Side-chain choices for a minibinder against a Corynebacterium Hint domain-containing protein

The surface this binder covers is mostly helical, a patch of leucines, proline and isoleucine mixed with small residues and arginines. It belongs to a Hedgehog/Intein (Hint) domain-containing protein from Corynebacterium, and the sequence used may be just one domain of it.

Target sequence: MDPSLHLRPLPTITTGPHPADIYATGTPLLIPLGAGVVTTIHQTTGNGSSTELTTDDLVTRDTTVGGLWADAALTMLATLGRLTAVHGTALRRRYLTDGLWEVGVIDDPFPAAGLIGHPLLIRPTLRILQDTPQVSVTAGGRLLVLEDDAPPPSLDRVLAGETCSPVLTLTDGALQ

Starting minibinder, 75 residues: SSSSDDDADDGYTEEEKQKFLKKIKKLFKKIKKKINSKNKKEILVNLLFILAKKLPKKYNASFISRIIDTVLDIA

Predicted starting complex, target first:
């Protein structure tokens, strides 16, 4: 298990050339989560930046897409466990406006959007988010929660124009 | 219920896994009864995260998924 791995769902899969696409010798790993949303897999480097993994990394690591995807999710679970042991909790809520809030991960070890990047992470997140929450992920890696049938939020205004996914229903193991 | 070894490399039989699941279920039910907070689900998930810190060193992802399901069914 590589402790530097994490998941990053994209708000869309057609946002133009990813930096890894320009320079990579392999194909970027894109894992479908449902509802047209995919996740990528990243490795945090020693300088705190992150690098998107590609098919070349499957060869180097002698693993499969599914294996690497699971390894990233397990690494993130272990990190949540470490944060909980230190702080008493790992996740927090920050309200942005009435009916709209975001999930934060204490100390920001990975983008909070990663919490919906694998069934191993979705299931515990559902218990914290209560019932079948409506969510959106942003290009900046944020995980937004819409609490109810409040008027469609002006996400552009609240997010200062940051790209976000369509509103998704988060269910056991999938997006809808 | 015979198990197969197509789960990667954790080295545990299905019987050993079932015994561990029963222990986890018993533990979390006991903890749930002691929680008097309105944040019961969050507390149980936080405890699951603490448990999960050690799980990848012992178990494969398939069995870890079963452990998580067991705890969350209680929460």

All structures here are predicted, and every binding outcome is inferred from them rather than measured.

The binder initially docks through its second and third helices, with its Phe49 against target leucines and its Asp69 in a salt bridge with target Arg123. Replacements are always in the binder, and each variant is made from the running best.

The first variant combines Glu42Arg, Val45Phe and Phe49Trp in helix 2. Glu42 grazes target Arg93, Val45 rests on target Pro124, Arg127 and Ile128, and Phe49 meets target Leu77, Leu80, Pro124 and Ile128. Predicted affinity falls sharply, and the binder has no reliable placement. Two enlarged side chains may overcrowd the same patch, though no single replacement can be blamed.

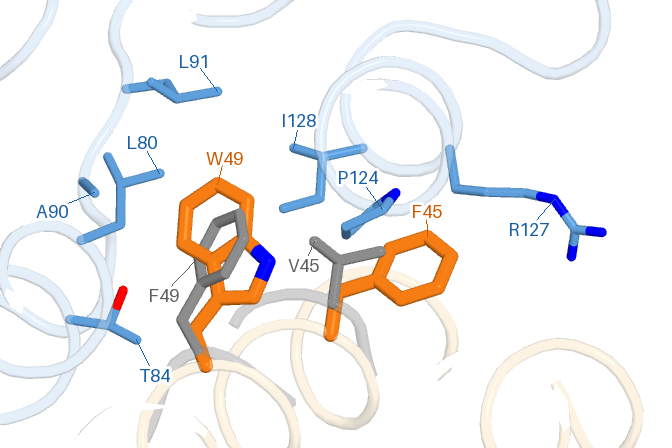
Phe49Trp and Val45Phe near target Leu80, Pro124 and Ile128, with old side chains gray, new ones orange and target residues blue. In every panel, a dashed line is a polar contact in that particular model; the text goes by what most predictions agree on, which may be fewer bonds.

Lys41Arg changes a helix 2 residue that only brushes target Arg127. Predicted binding is about the same, so the starting design stays. The arginine lies against target Arg127 and forms a salt bridge with target Asp131, perhaps gaining little because water competes well for exposed charges.

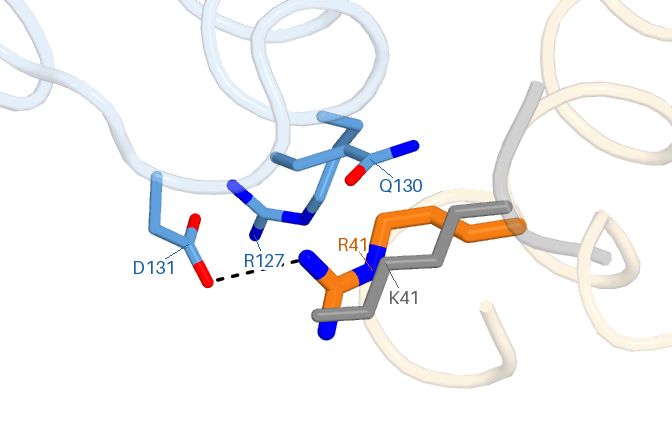
Lys41Arg with target Arg127, Gln130 and Asp131.

Leu72His replaces a helix 3 leucine nestled against target Arg123, Pro124 and Arg127. The predicted loss is large. Histidine touches both arginines and hydrogen bonds to Arg127, but leaves Pro124. Binder Ser65 also loses its hydrogen bond to target Arg123, while binder Ile68 gains target Leu120. The proline and the arginines' hydrocarbon stems probably make a greasy site that suits leucine better than a polar ring.

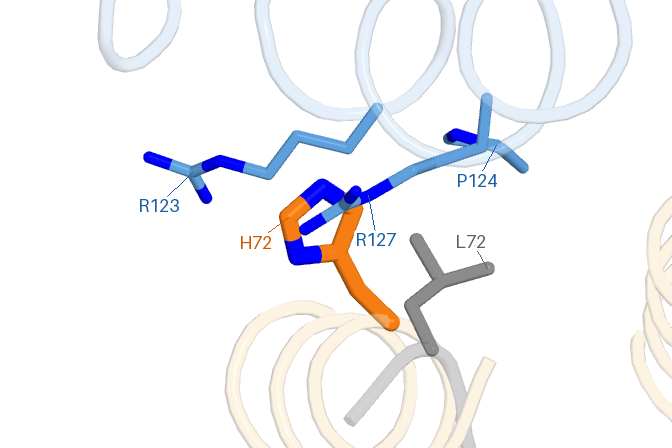
Leu72His beside target Arg123, Pro124 and Arg127.

Val45Ile, Lys53Gly and Ala75Val come together. Val45 sits on target Pro124, Arg127 and Ile128, Lys53 in helix 2 lies over target Gly81 and Arg82, and the terminal Ala75 has no consistent partner. The modelled interface improves, making this the running best. Ile45 keeps the same partners, Gly53 skims target Ala78, and Val75 reaches target Arg127, while binder Phe49 loses target Ile128. Removing a long, positive side chain beside target Arg82 may help, as may the added nonpolar bulk, but the contributions cannot be separated.

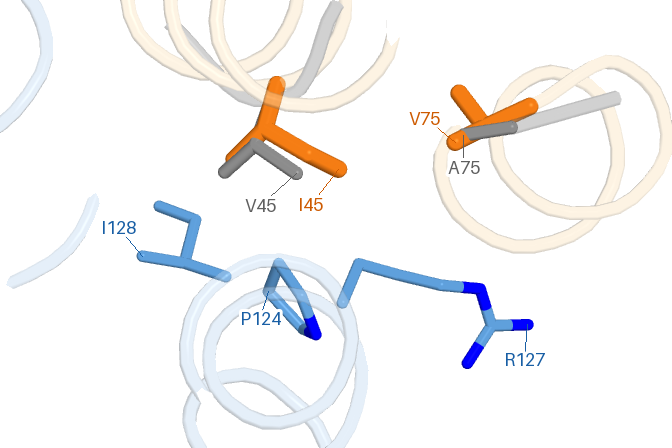
Val45Ile and Ala75Val with target Pro124, Arg127 and Ile128.

Lys29Gln alters a helix 1 residue with no lasting target contact. The predicted effect is neutral, and the replacement is not kept. Glutamine also stays off the target, which probably explains the indifference. Elsewhere, binder Phe49 regains target Ile128 and binder Ser65 loses its bond to target Arg123.

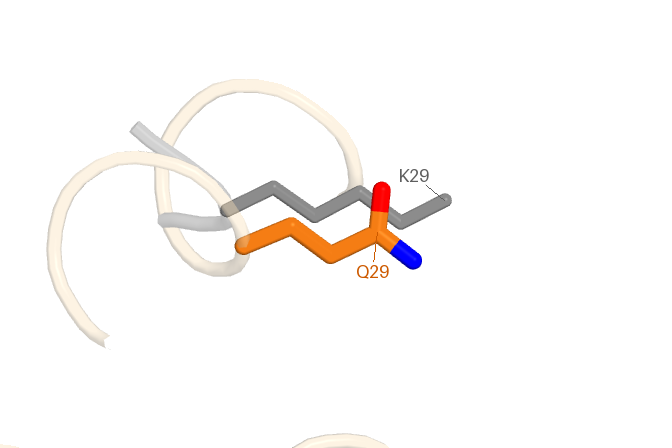
Lys29Gln, with no target residue near enough to draw.

Lys54Ile changes a helix 2 lysine that likewise has no regular partner on the target. This variant is predicted to bind worse. Isoleucine makes no steady contact either. Binder Phe49, Pro56 and Ala61 pick up target Ile128, Met1 and Leu74 respectively, and binder Ser65 loses its hydrogen bond. These shifts do not clearly explain the result.

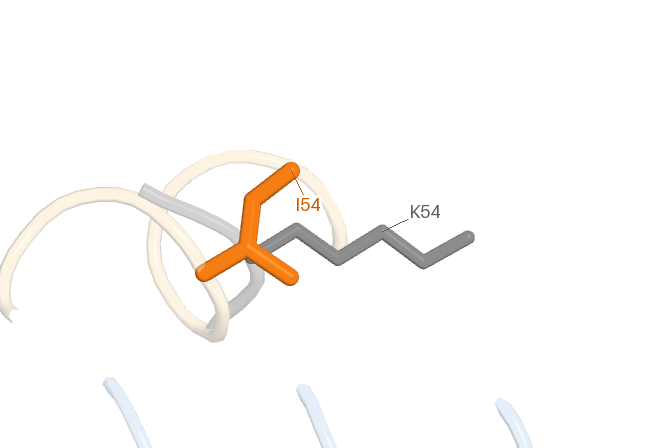
Lys54Ile, with no target residue within drawing range.

The next variant carries Phe49Lys, Ser65Trp and Val75Asp. Phe49 contacts target Leu77, Leu80 and Pro124, Ser65 in helix 3 hydrogen bonds to target Arg123, and Val75 leans on target Arg127. The modelled interface deteriorates severely, leaving no trustworthy pose. Putting a charge against the target leucines is a plausible cause, although the bulky tryptophan or the aspartate could contribute.

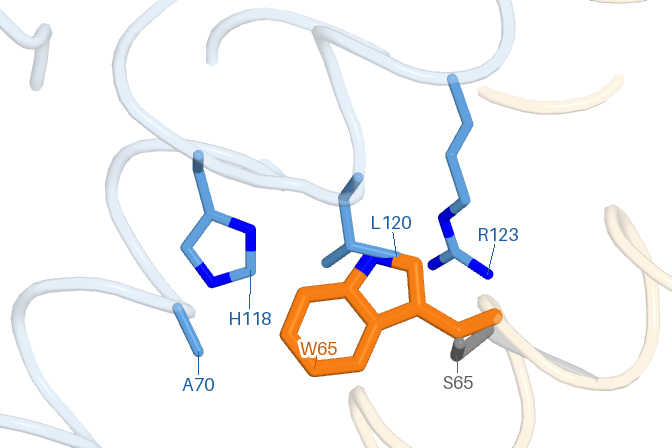
Ser65Trp, laid onto the earlier design's pose, near target Ala70, His118, Leu120 and Arg123.

Pro56Ala replaces a helix 2 proline that has no stable target contact in the running best. Predicted affinity rises, and the alanine is carried forward. It settles on target Leu74, while binder Ala61 also gains Leu74 and binder Ile68 gains target Leu120. Alanine restores a backbone NH and removes the constraint of the ring, which may let both helices seat better on these leucines.

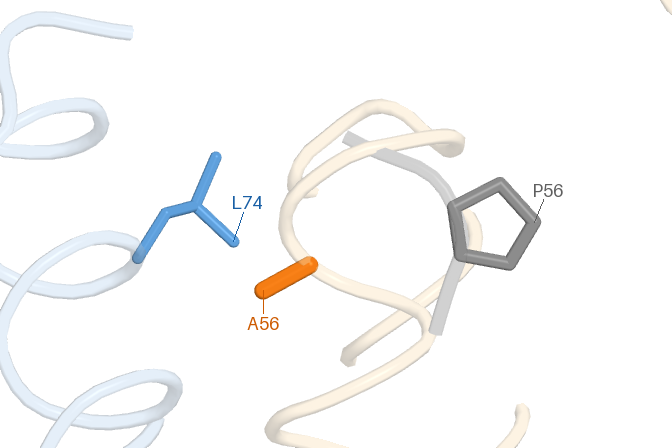
Pro56Ala and target Leu74, with the old binder laid onto the new pose.

Ser65Thr adds a methyl group to the serine that hydrogen bonds to target Arg123. Predicted affinity is essentially unchanged, and serine stays. Threonine gives up that bond and just reaches target Leu120, while binder Ala52 gains target Leu77. The hydrogen bond may be worth little, or the new packing may offset its loss.

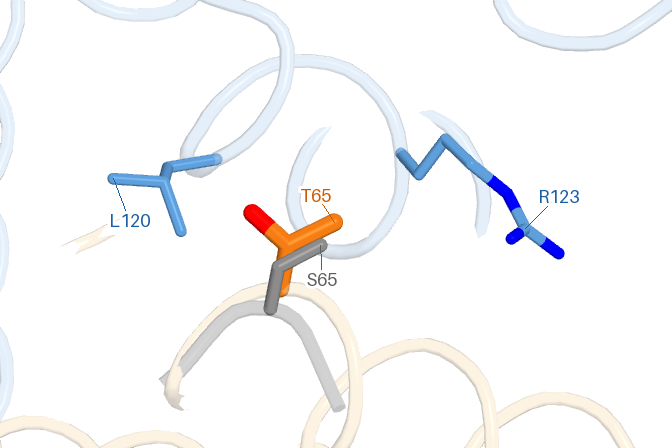
Ser65Thr with target Leu120 and Arg123.

Another variant joins Lys41Ile, Leu48Lys and Ala61Val. Lys41 now rests on target Arg127, Leu48 in helix 2 lightly touches target Pro124, and Ala61 in helix 3 meets target Leu74. The predicted effect is strongly negative, with no dependable docking from which to read contacts. Lysine at 48 may disrupt nonpolar packing, or valine may crowd position 61, but none of the three is tested alone.

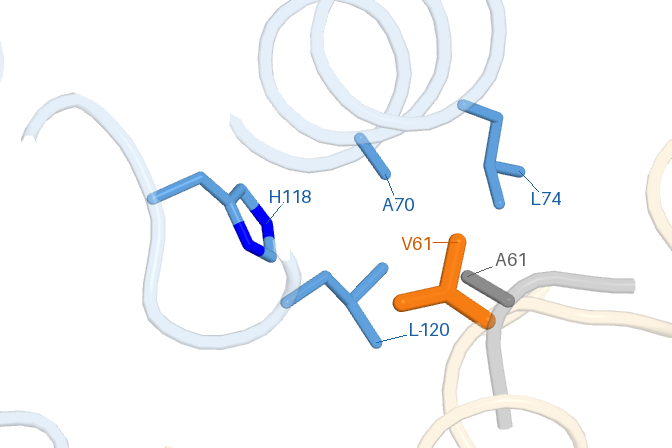
Ala61Val among target Ala70, Leu74, His118 and Leu120.

Phe20Leu, Ala56Pro and Thr70Val span all three helices, and of the old residues only Ala56 holds a target contact, with Leu74. The result is a predicted loss. None of the new residues engages the target steadily, and binder Asp6, Ala61 and Leu72 lose target Gly66, Leu74 and Pro124 respectively. This fits the earlier preference for alanine over proline at 56, though the other replacements may share responsibility.

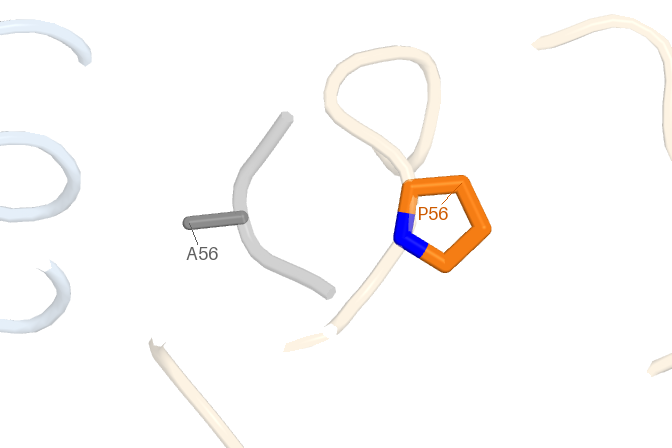
Ala56Pro, with the old binder laid onto the new pose and no target residue close enough to draw.

Next come Phe49Ser, Ile50Tyr and Ile64His. Phe49 covers target Leu77, Leu80 and Pro124, its neighbour Ile50 covers target Thr84 and Ala85, and Ile64 in helix 3 bridges target Leu74 and Leu120. The variant is predicted to bind far worse. Ser49 makes only glancing contacts, Tyr50 retains just Ala85, and His64 just Leu74. Binder Ala56 shifts from target Leu74 to Ala78, and binder Leu72 loses target Pro124. Thinning the hydrophobic packing in several places at once is the likely cause.

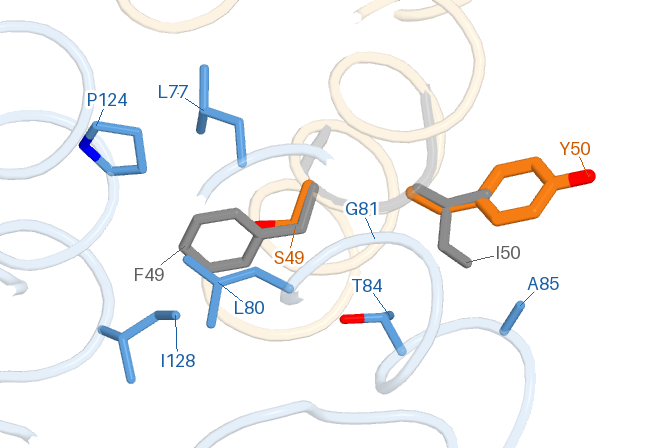
Phe49Ser and Ile50Tyr with target Leu77, Leu80, Thr84, Ala85 and Pro124.

Gly53Ser adds a small side chain where glycine skims target Leu77, Ala78 and Gly81. Predicted affinity falls. Serine actually makes more contact, pressing on target Ala78 and Gly81 and hydrogen bonding to the Ala78 backbone. The helices may approach so closely here that fitting in a hydroxyl, and stripping its water, costs more than the bond returns.

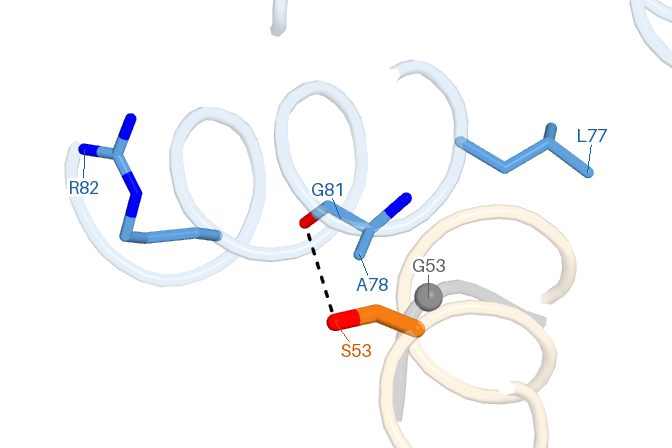
Gly53Ser opposite target Leu77, Ala78, Gly81 and Arg82.

Leu48Phe, Ala56Leu and Asp69Glu each enlarge a side chain. Leu48 grazes target Pro124, Ala56 sits on target Leu74, and Asp69 in helix 3 pairs with target Arg123. A large predicted loss follows. Phe48 lies against Pro124, Leu56 reaches target Met1, Leu74 and Ala78, and Glu69 keeps the salt bridge. However, binder Asp6, Lys57 and Ala61 lose target Gly66, Met1 and Leu74 respectively, suggesting that the combined bulk displaces other parts of the binder.

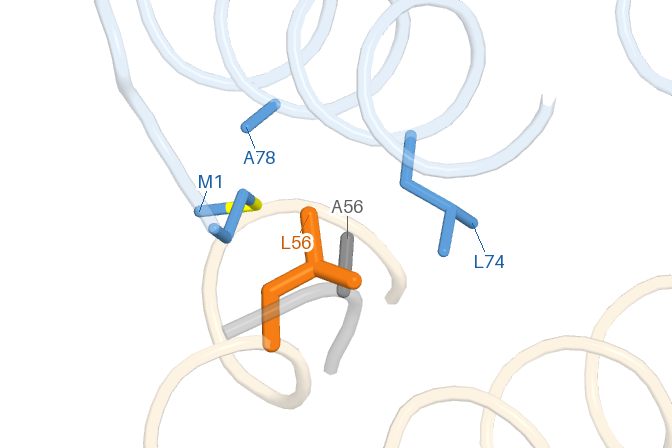
Ala56Leu with target Met1, Leu74 and Ala78.

Ser1Asn, Ile45Leu and Gly53Trp are tried together. The terminal Ser1 has no steady partner, Ile45 contacts target Pro124, Arg127 and Ile128, and Gly53 brushes target Leu77, Ala78 and Gly81. The modelled interface deteriorates. Asn1 stays free, Leu45 loses Pro124, and Trp53 spreads over target Ala78, Gly81, Arg82 and Ala85. Binder Ala52 and Ala56 gain contacts while binder Lys57 and Ala61 lose theirs. Tryptophan may shift how the helix sits, and leucine may fit less well than the beta-branched isoleucine.

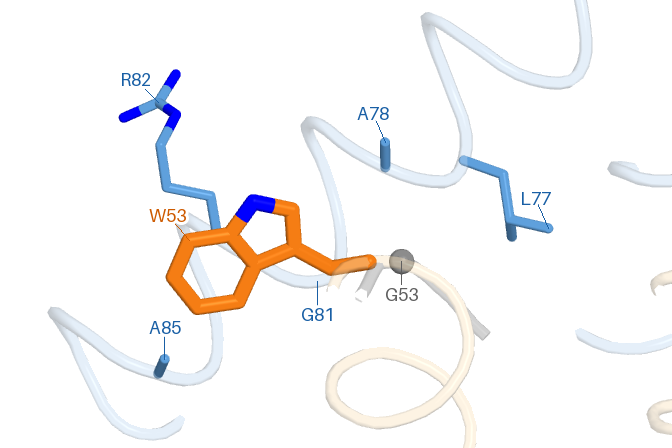
Gly53Trp with target Ala78, Gly81, Arg82 and Ala85.

Glu42Phe, Ile45Leu and Leu72Phe replace a glutamate with no consistent target contact and two residues that both rest on target Pro124 and Arg127. The predicted effect is negative. Phe42 reaches target Ile128, Leu45 again loses Pro124, and Phe72 keeps the leucine's packing partners but not its backbone hydrogen bond to Arg127. Binder Phe49 gains target Thr84, whereas binder Asn46 loses its bond to the backbone of target Gly88 and binder Ile68 leaves target Leu120. Shape seems to matter here beyond hydrophobicity, though the individual effects are unresolved.

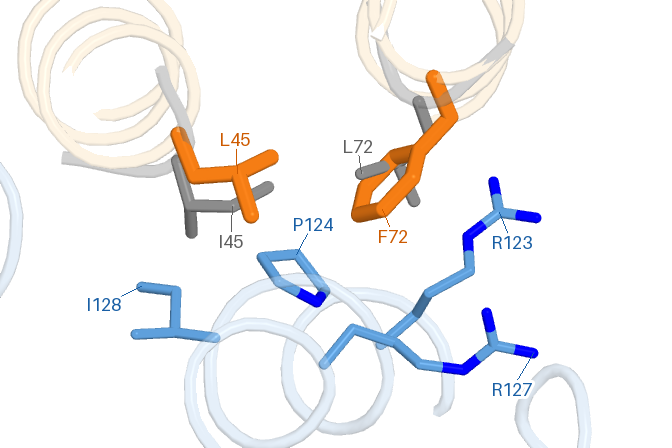
Leu72Phe and Ile45Leu with target Arg123, Pro124, Arg127 and Ile128.

The overall best is the design reached with Pro56Ala, which also carries Val45Ile, Lys53Gly and Ala75Val. It is predicted to bind far better than the start, and its interface is modelled with confidence.

Final sequence: SSSSDDDADDGYTEEEKQKFLKKIKKLFKKIKKKINSKNKKEILINLLFILAGKLAKKYNASFISRIIDTVLDIV

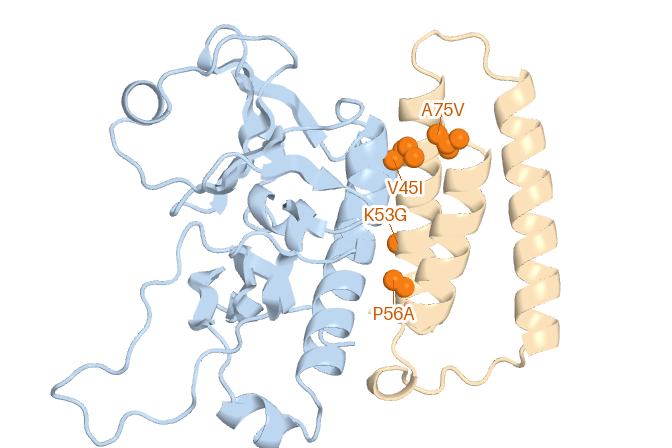
The final complex, with the target pale blue, the binder pale orange and side chains that differ from the start as orange spheres.

For this target, the predictions favor a closely fitted hydrophobic face on two binder helices. Binder Phe49 covers target Leu77, Leu80 and Pro124, binder Ile50 covers target Thr84 and Ala85, and binder Ile45 and Leu72 supply aliphatic packing around target Pro124 and Arg127. Binder Ala56, Ala61, Ile64 and Ile68 share the patch formed by target Leu74 and Leu120. Around that face, binder Asp69 and Ser65 engage target Arg123, and binder Asn46 and Asp6 hydrogen bond to target Gly88 and Thr64 respectively, although the serine's bond appears dispensable.

The clearest predicted preferences, supported by single replacements, are glycine over serine at binder position 53, lysine over isoleucine at 54, alanine over proline at 56 and leucine over histidine at 72. Combined variants suggest, less firmly, keeping phenylalanine at 49 and a beta-branched residue at 45. The predictions disfavor polar or charged groups in the hydrophobic face and added bulk where the helices run close, even when the larger side chain makes new contacts of its own.